Mutations in a minibinder directed at a galactose mutarotase related enzyme

The target is a galactose mutarotase related enzyme from Lactobacillaceae.

Target sequence: MATVELKNKKISAVISLLGAEIQSVTRTDDGFDYIWNDTTGKYWGRHAPVLFPIIGQINQNTYYFDGNKYGLTQHGFLRDQTFEIVSQSQDAVVLKSAANADTKAKFPFDYQVTISYQLDDSALKVEFNVENLDQKTMYYSLGLHPGFNTTGDFANYRLKFDPAVTELENQEVDPAPLLSGKTHMVKLTNGEYALNHDKLDAGLIVFSAKGLKHVQLVSAEAKHAVELNLNDFPYFAIWSPEKKNADFVCVEPFNGLPDVYGDPEQLQDKKAVNTLAAGKTDVFGTEIKFS

Starting binder sequence: MKKYTVLIFAEERGATGRPIDGMSEVFDIEAEDDEEAKEKAIELGREVLEEARKKFPFVDRVEVIVEFPNGSVRIDLDNEEVEVESW

The predicted pose of the binder on its target:
Amino acid sequence: MATVELKNKKISAVISLLGAEIQSVTRTDDGFDYIWNDTTGKYWGRHAPVLFPIIGQINQNTYYFDGNKYGLTQHGFLRDQTFEIVSQSQDAVVLKSAANADTKAKFPFDYQVTISYQLDDSALKVEFNVENLDQKTMYYSLGLHPGFNTTGDFANYRLKFDPAVTELENQEVDPAPLLSGKTHMVKLTNGEYALNHDKLDAGLIVFSAKGLKHVQLVSAEAKHAVELNLNDFPYFAIWSPEKKNADFVCVEPFNGLPDVYGDPEQLQDKKAVNTLAAGKTDVFGTEIKFS
Amino acid sequence: MKKYTVLIFAEERGATGRPIDGMSEVFDIEAEDDEEAKEKAIELGREVLEEARKKFPFVDRVEVIVEFPNGSVRIDLDNEEVEVESW
């Protein structure tokens, strides 16, 4: 597997050209790796995939566009496309992947996705550039699915938010991994959302990120924490493999959502789908701070 | 010879039966009739399963959809066949 290593005084990151996927982020001072790696094959074989052109599951693995039926498995195909290096330095890389015959058979658009990774102090900046090279409007979703290692008792982990909030709007998942189409408010305890596997064993949990700037994954008993910028993402999800009691959790910024349970839909009608006019480019991103 | 579109999904499912990983493939095939198209599609599904297991060794479900002018047939290879009629 071809990879790129980025390094500065504080951290190093390994990124695979397959899917432009973050493989590891390691502290130089103590060697701690924040990114999930499954050495046993029992849990989850990905690390931090980029999701495109769908997030999560679509109804019956199919959608309609312009009178035709198309098929995509969960999270789409971009995580399995090899990216080309556009530019690289010691602490940054720009990677791109363009539509090809195989992708057009599943998603009938000419596009280019460019992903920029930049180390800055103890942070990794991630920028997505989605370009519609077609002559028709493109409808897509894009998400980041990073798995973060936990240490000590998983039940000591919690999410904290900036600005502080007293509740979060849950996008109800039922039947998992699809949305029900309903929402409800979840009250926080002291502005925090406690994690435990009992909650996550029911499937992913999806929240609106409206009004949130950052989410922080912390434990009072853990030495290290992670913070993600959510400014450009309408939603975020949390997930860990169900019934596995795994020592990791994904905190996932989403620009889009899984399908609402029902019949296969027209692509343009999917909840939270992004609309990108012919010849236009969407630019958005996150920053992941490692402490 | 008639032309058909075949959609194939290969999935790895977790402890609760929900998908955790997978891939899809699309094929255009030629066949004398709908029955031969289904037979060819099933064989393609088995080939996709074999290829998918190189990436996802625990792939345990393959689903095949054969598109006809007025509908489609959905075949679940781990159950031999599950037909979903459409018009």

All structures and binding outcomes described here are computed predictions, and none has been measured.

Step 1. T16I replaces binder Thr16, a loop residue that hydrogen-bonds to target Glu242 and lies against it and Lys243. Predicted binding is essentially unchanged. Ile16 still touches Glu242 but cannot hydrogen-bond. Several backbone-mediated bonds disappear while neighbouring loop residues gain packing, so losses and gains may cancel. The starting design remains the parent.

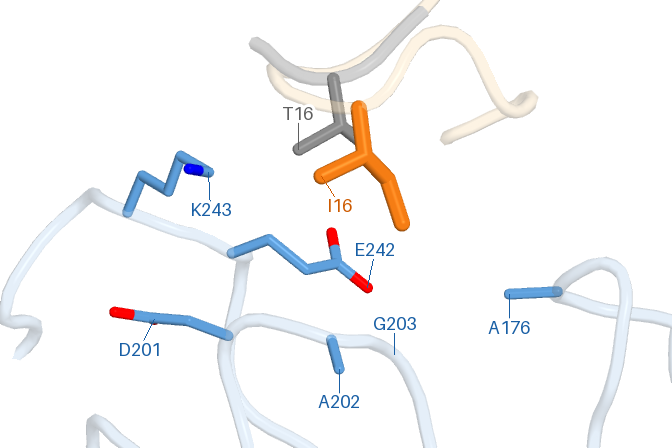
T16I near target Glu242 and Lys243, with the old side chain gray, the new one orange and target residues blue. The close-ups each come from a single predicted structure, whose polar contacts are dashed; the text counts only contacts that most of the models share.

Step 2. M23R alters the binder's second strand, where Met23 hydrogen-bonds through its backbone to target Thr73. Predicted affinity increases. Arg23 keeps that bond, binder Gly22 and Glu11 also engage Thr73, and binder Arg74 bonds to the backbone of target Gln60. The strand may be better seated, although the new arginine's own contacts do not explain the gain, since it approaches the like-charged target Arg46. This variant becomes the parent.

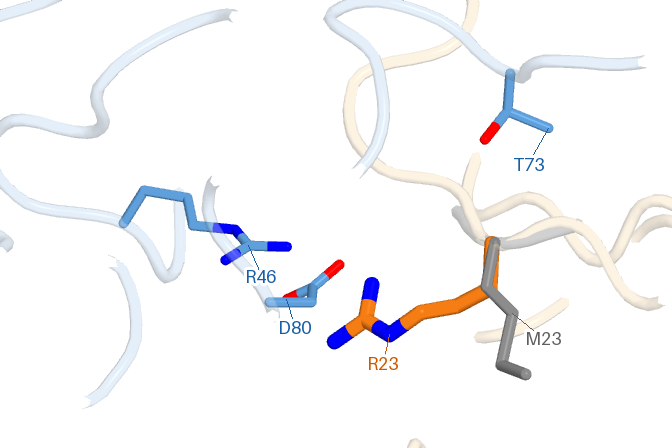
M23R with target Arg46, Thr73 and Asp80.

Step 3. G22A adds a methyl group to binder Gly22, whose backbone bonds to target Thr73. The mutation is predicted to be severely damaging, and no reliable binding mode emerges. This stretch of strand probably lies too close to the target for a side chain, or needs glycine's backbone freedom. The parent is kept.

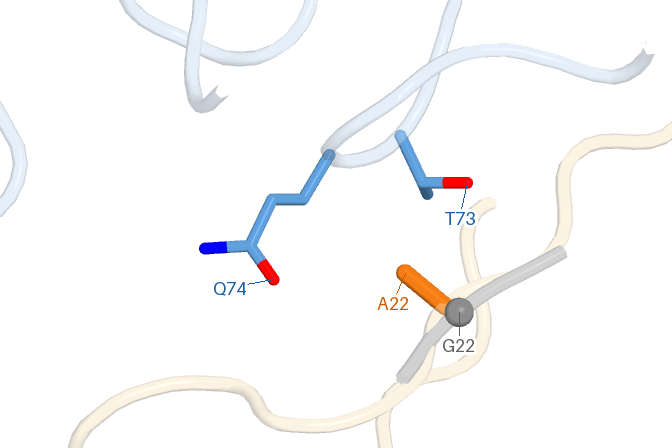
G22A, superimposed on the parent's pose, with target Thr73 and Gln74.

Step 4. D21S/R23H/E63G replaces binder Asp21, salt-bridged to target Arg46 and Arg79; Arg23, backbone-bonded to target Thr73; and third-strand Glu63, which grazes target Asn61. Predicted binding is greatly reduced, and the binder cannot be placed with confidence. Losing the aspartate's charge pairing is a plausible cause, but no mutation is isolated. All three are discarded.

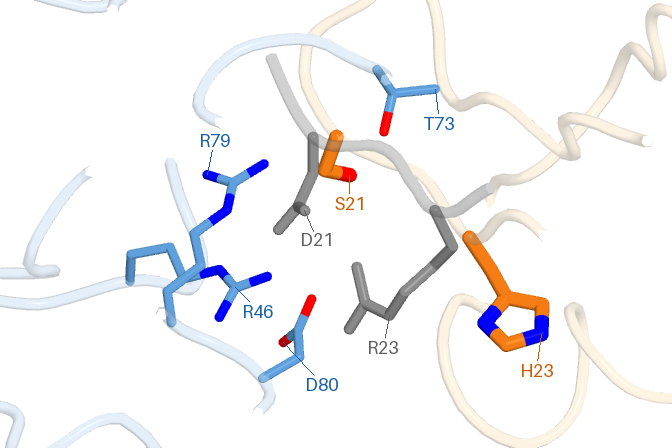
D21S and R23H, superimposed on the parent's pose, with target Arg46, Thr73, Arg79 and Asp80.

Step 5. R23E reverses the charge of binder Arg23, which sits near target Arg46 and is backbone-bonded to Thr73. The modelled interaction gets much weaker. The binder shifts, Glu23 only brushes target Ala105, and binder Arg74 loses its bonds to target Gln60. Simple charge pairing with Arg46 would suggest the opposite result; repulsion from nearby target Asp80 is one possible explanation. Arg23 stays.

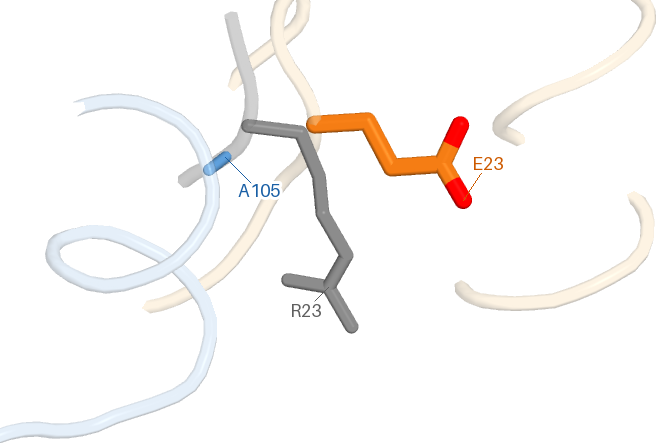
R23E with target Ala105, the parent being overlaid on the new pose.

Step 6. E67S shortens binder Glu67, a third-strand residue that rests against target Lys69 and forms a salt bridge with it. Predicted affinity decreases. The binder adopts a different pose, with Ser67 hydrogen-bonded to target Asn61 and the Gln60 backbone. These neutral bonds apparently do not replace an ion pair that helps orient the binder. The mutation is dropped.

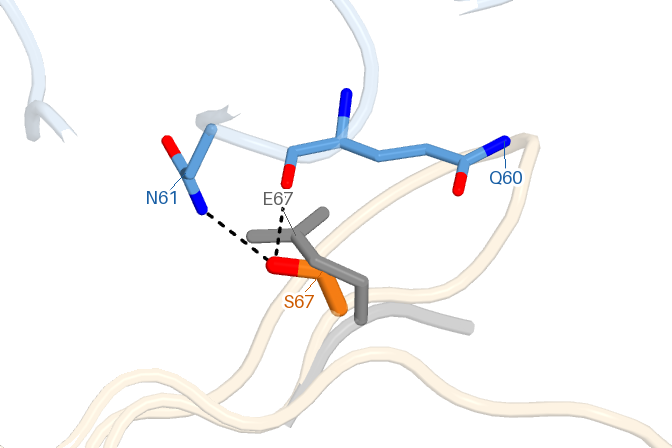
E67S with target Gln60 and Asn61, the parent being overlaid on the new pose.

Step 7. V26F enlarges binder Val26, which lies in the second strand against Ala105 of a target helix. It is predicted to be strongly deleterious, leaving no well-defined complex. A phenyl ring is probably too bulky for this close contact. The parent is unchanged.

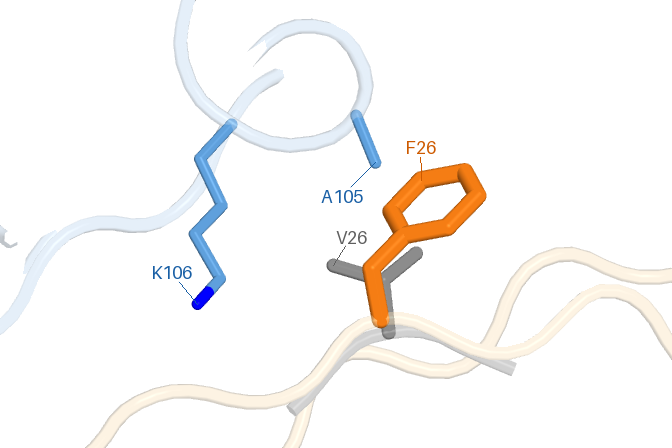
V26F with target Ala105 and Lys106.

Step 8. F58L changes binder Phe58, a loop residue in marginal contact with target Gly41. Predicted binding is improved. Leu58 skims target Gly41 and Lys42, contacts too slight to account for the gain, so the effect may act through the binder's own packing. This variant is the new parent.

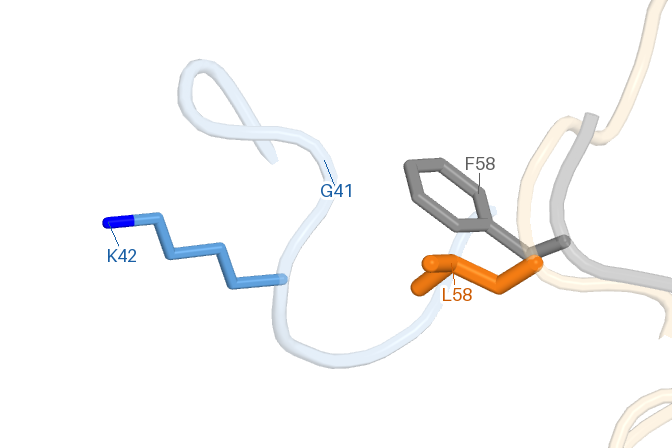
F58L with target Gly41 and Lys42.

Step 9. L7F replaces first-strand binder Leu7, which lightly touches target Lys69, Tyr70 and Gly71. The mutation is predicted to be neutral. Phe7 covers this target strand more fully, and binder Glu25 gains a salt bridge to target Lys106. However, binder Arg74 loses a hydrogen bond to target Gln60, which may offset these gains. The parent retains Leu7.

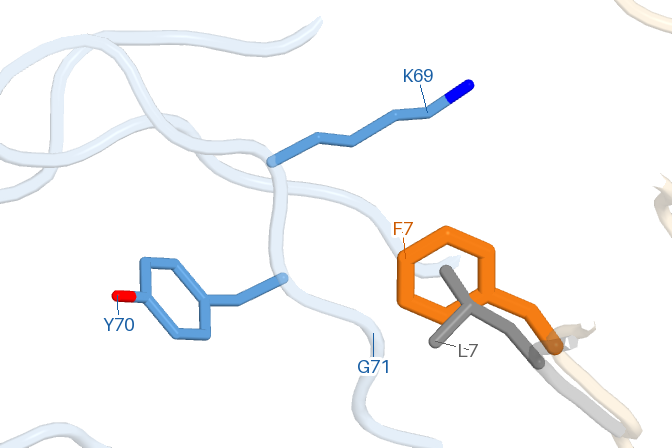
L7F with target Lys69, Tyr70 and Gly71.

Step 10. R74M removes the charge of fourth-strand binder Arg74, a hydrogen-bond donor to target Gln60. Predicted affinity decreases sharply. Met74 finds no stable partner and the binder moves, parting its Ile20 from target Trp239 and its Gly22 from target Arg79. The arginine may anchor this edge of the sheet in a way that a nonpolar chain cannot. It is retained.

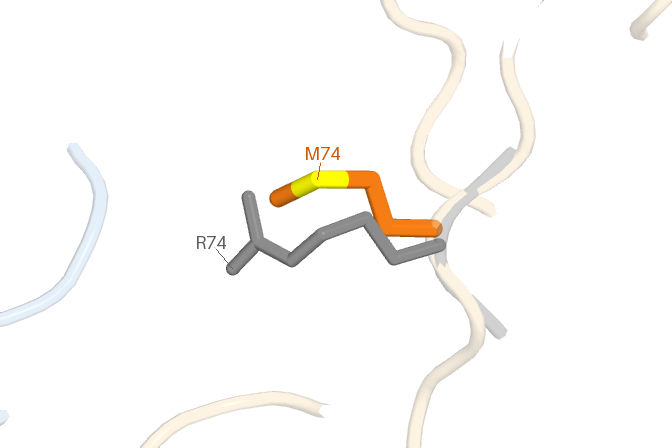
R74M, with the parent overlaid on the new pose and no target residue near enough to draw.

Step 11. G22S/R23K/L58R replaces binder Gly22, backbone-bonded to target Thr73 and Arg79; Arg23, also bonded to Thr73; and Leu58, at the fringe near target Gly41 and Lys42. The combination is predicted to be highly damaging and yields no dependable pose. A side chain at position 22 may be sufficient cause, as in step 3, but the other mutations cannot be excluded. None is carried forward.

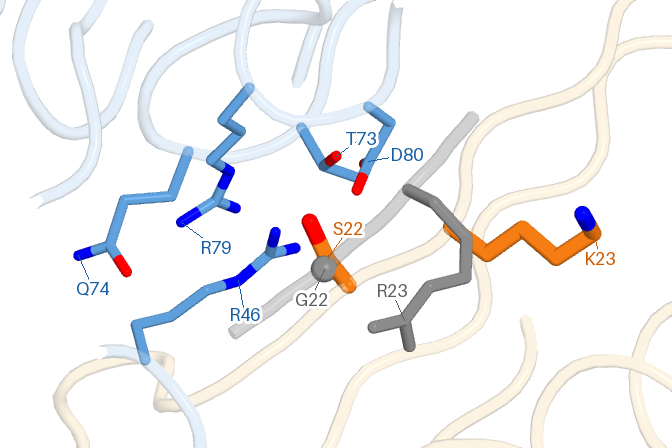
G22S and R23K, superimposed on the parent's pose, with target Arg46, Thr73, Gln74, Arg79 and Asp80.

Step 12. R23E is applied to the Leu58-containing parent, in which binder Arg23 still neighbours target Arg46 and bonds to Thr73. Predicted binding is again greatly reduced. Glu23 keeps the backbone bond, but the pose shifts, binder Gly22 loses its bonds to target Thr73 and Arg79, and binder Ile20 leaves target Trp239. An acidic residue here seems to unseat the strand in both backgrounds. The parent stands.

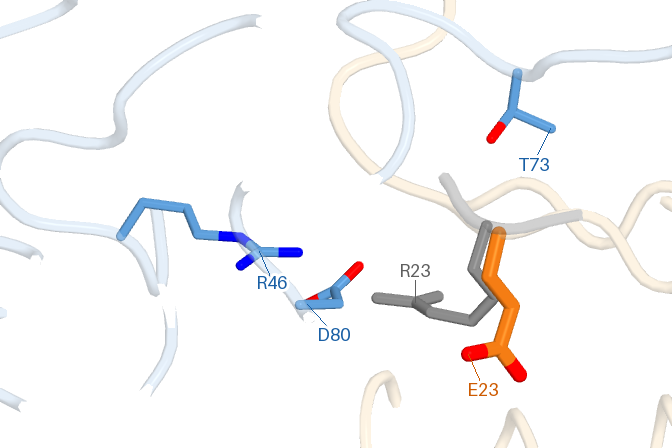
R23E with target Arg46, Thr73 and Asp80.

Step 13. L7F/I20V/I65L exchanges hydrophobic residues on three binder strands: Leu7 grazes target Lys69 to Gly71, Ile20 lies against target Trp239, and Ile65 just reaches target Thr62. The modelled interaction gets stronger. Phe7 makes fuller contact with the same stretch, Val20 stays against Trp239, and Leu65 lightly touches Thr62 and Lys69. Because L7F alone is predicted to be neutral, the gain probably needs at least one of the other mutations, perhaps through a better overall fit. All three enter the parent.

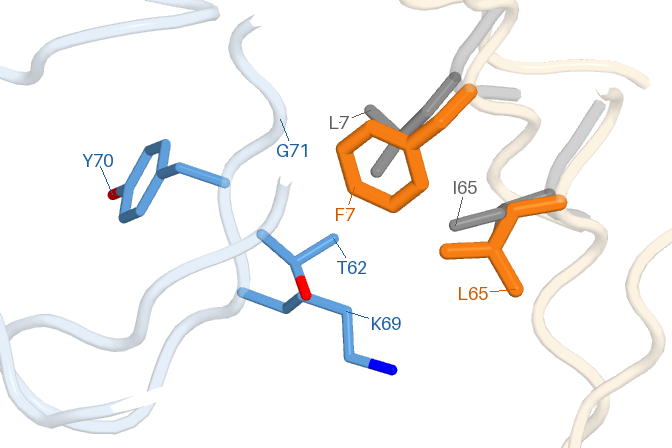
L7F and I65L with target Thr62, Lys69, Tyr70 and Gly71.

Step 14. F7N/R18Y/P19N replaces binder Phe7, which covers target Lys69 to Gly71, and two loop residues. Binder Arg18 salt-bridges to target Glu242, touches Ala176 and bonds to the Ala202 backbone, while binder Pro19 is backbone-bonded to target Gln74. Predicted affinity decreases markedly. Tyr18 now hydrogen-bonds to target Glu252 and Asn19 to target His75 and His145, but Asn7 scarcely reaches the target and binder residues 22 and 23 release target Thr73. The new contacts seem not to repay the lost salt bridge, packing and backbone bonds, although individual effects are unresolved. The variant is set aside.

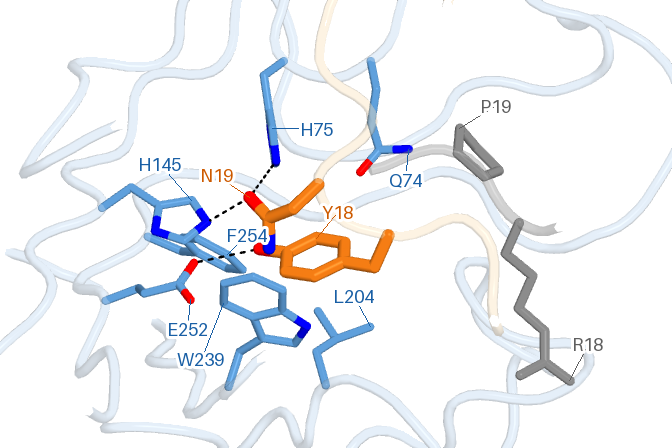
R18Y and P19N with target Gln74, His75, His145, Trp239 and Glu252, the parent being overlaid on the new pose.

Step 15. T16W/P19H/R23S replaces binder Thr16, hydrogen-bonded to target Glu242, along with Pro19 and Arg23, backbone-bonded to target Gln74 and Thr73 respectively. Together the mutations are predicted to be very deleterious. Trp16 touches Glu242 without a hydrogen bond, His19 keeps its backbone bond and adds packing against target Gln57 and Gln74, and Ser23 hardly meets Thr73. Binder Gly22 and Arg18 also lose hydrogen bonds, suggesting a displaced loop and strand, though no single mutation can be blamed. The parent is kept.

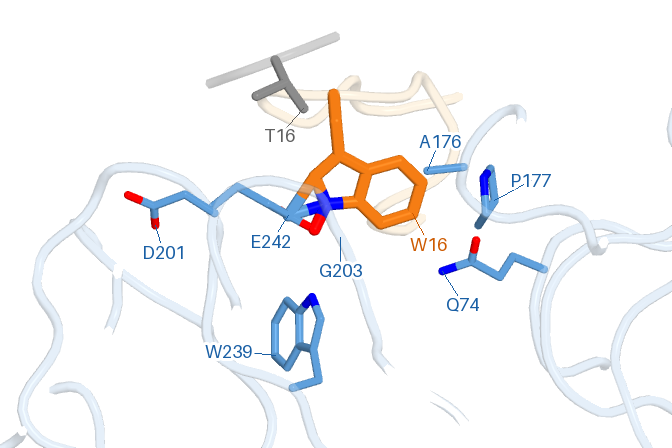
T16W with target Ala176, Pro177, Trp239 and Glu242.

The best design is that of step 13, carrying L7F/I20V/M23R/F58L/I65L. Its predicted binding is greatly improved over the start, and its interface is modelled with confidence.

Final binder sequence: MKKYTVFIFAEERGATGRPVDGRSEVFDIEAEDDEEAKEKAIELGREVLEEARKKFPLVDRVEVLVEFPNGSVRIDLDNEEVEVESW

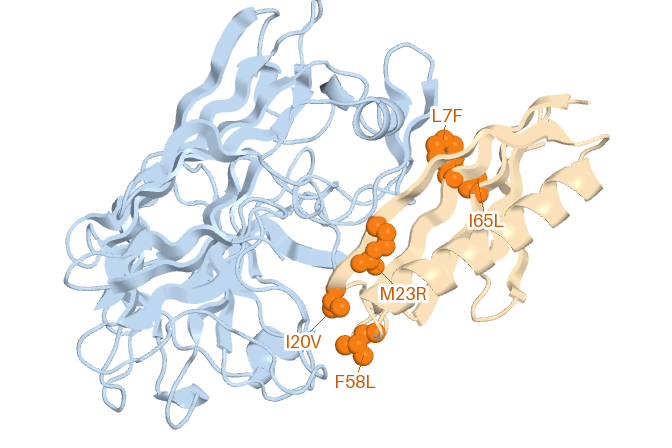
The final complex, with the target pale blue, the binder pale orange and side chains that differ from the start as orange spheres.

The predictions favor a binder whose second strand lies close along target Thr73, held by backbone bonds from binder residues 22 and 23. They favor glycine at 22, arginine at 23 and a compact side chain such as valine at 26, opposite target Ala105. On the other strands, they favor binder Glu67 paired with target Lys69 and binder Arg74 donating a hydrogen bond to target Gln60.

The modelled interface also uses binder Asp21 against target Arg46 and Arg79, and binder Arg18 against target Glu242, although these positions are changed only in combinations. Hydrophobic binder residues at 7 and 9 cover the region around target Gly71, and another at 20 meets target Trp239. Conservative hydrophobic exchanges are predicted to be tolerated or advantageous at 7, at 58 and, jointly, at 20 and 65, and position 16 accepts isoleucine. The predictions disfavor a side chain at 22, an acid at 23, an aromatic ring at 26, and replacing the charged residues at 67 or 74 with neutral ones.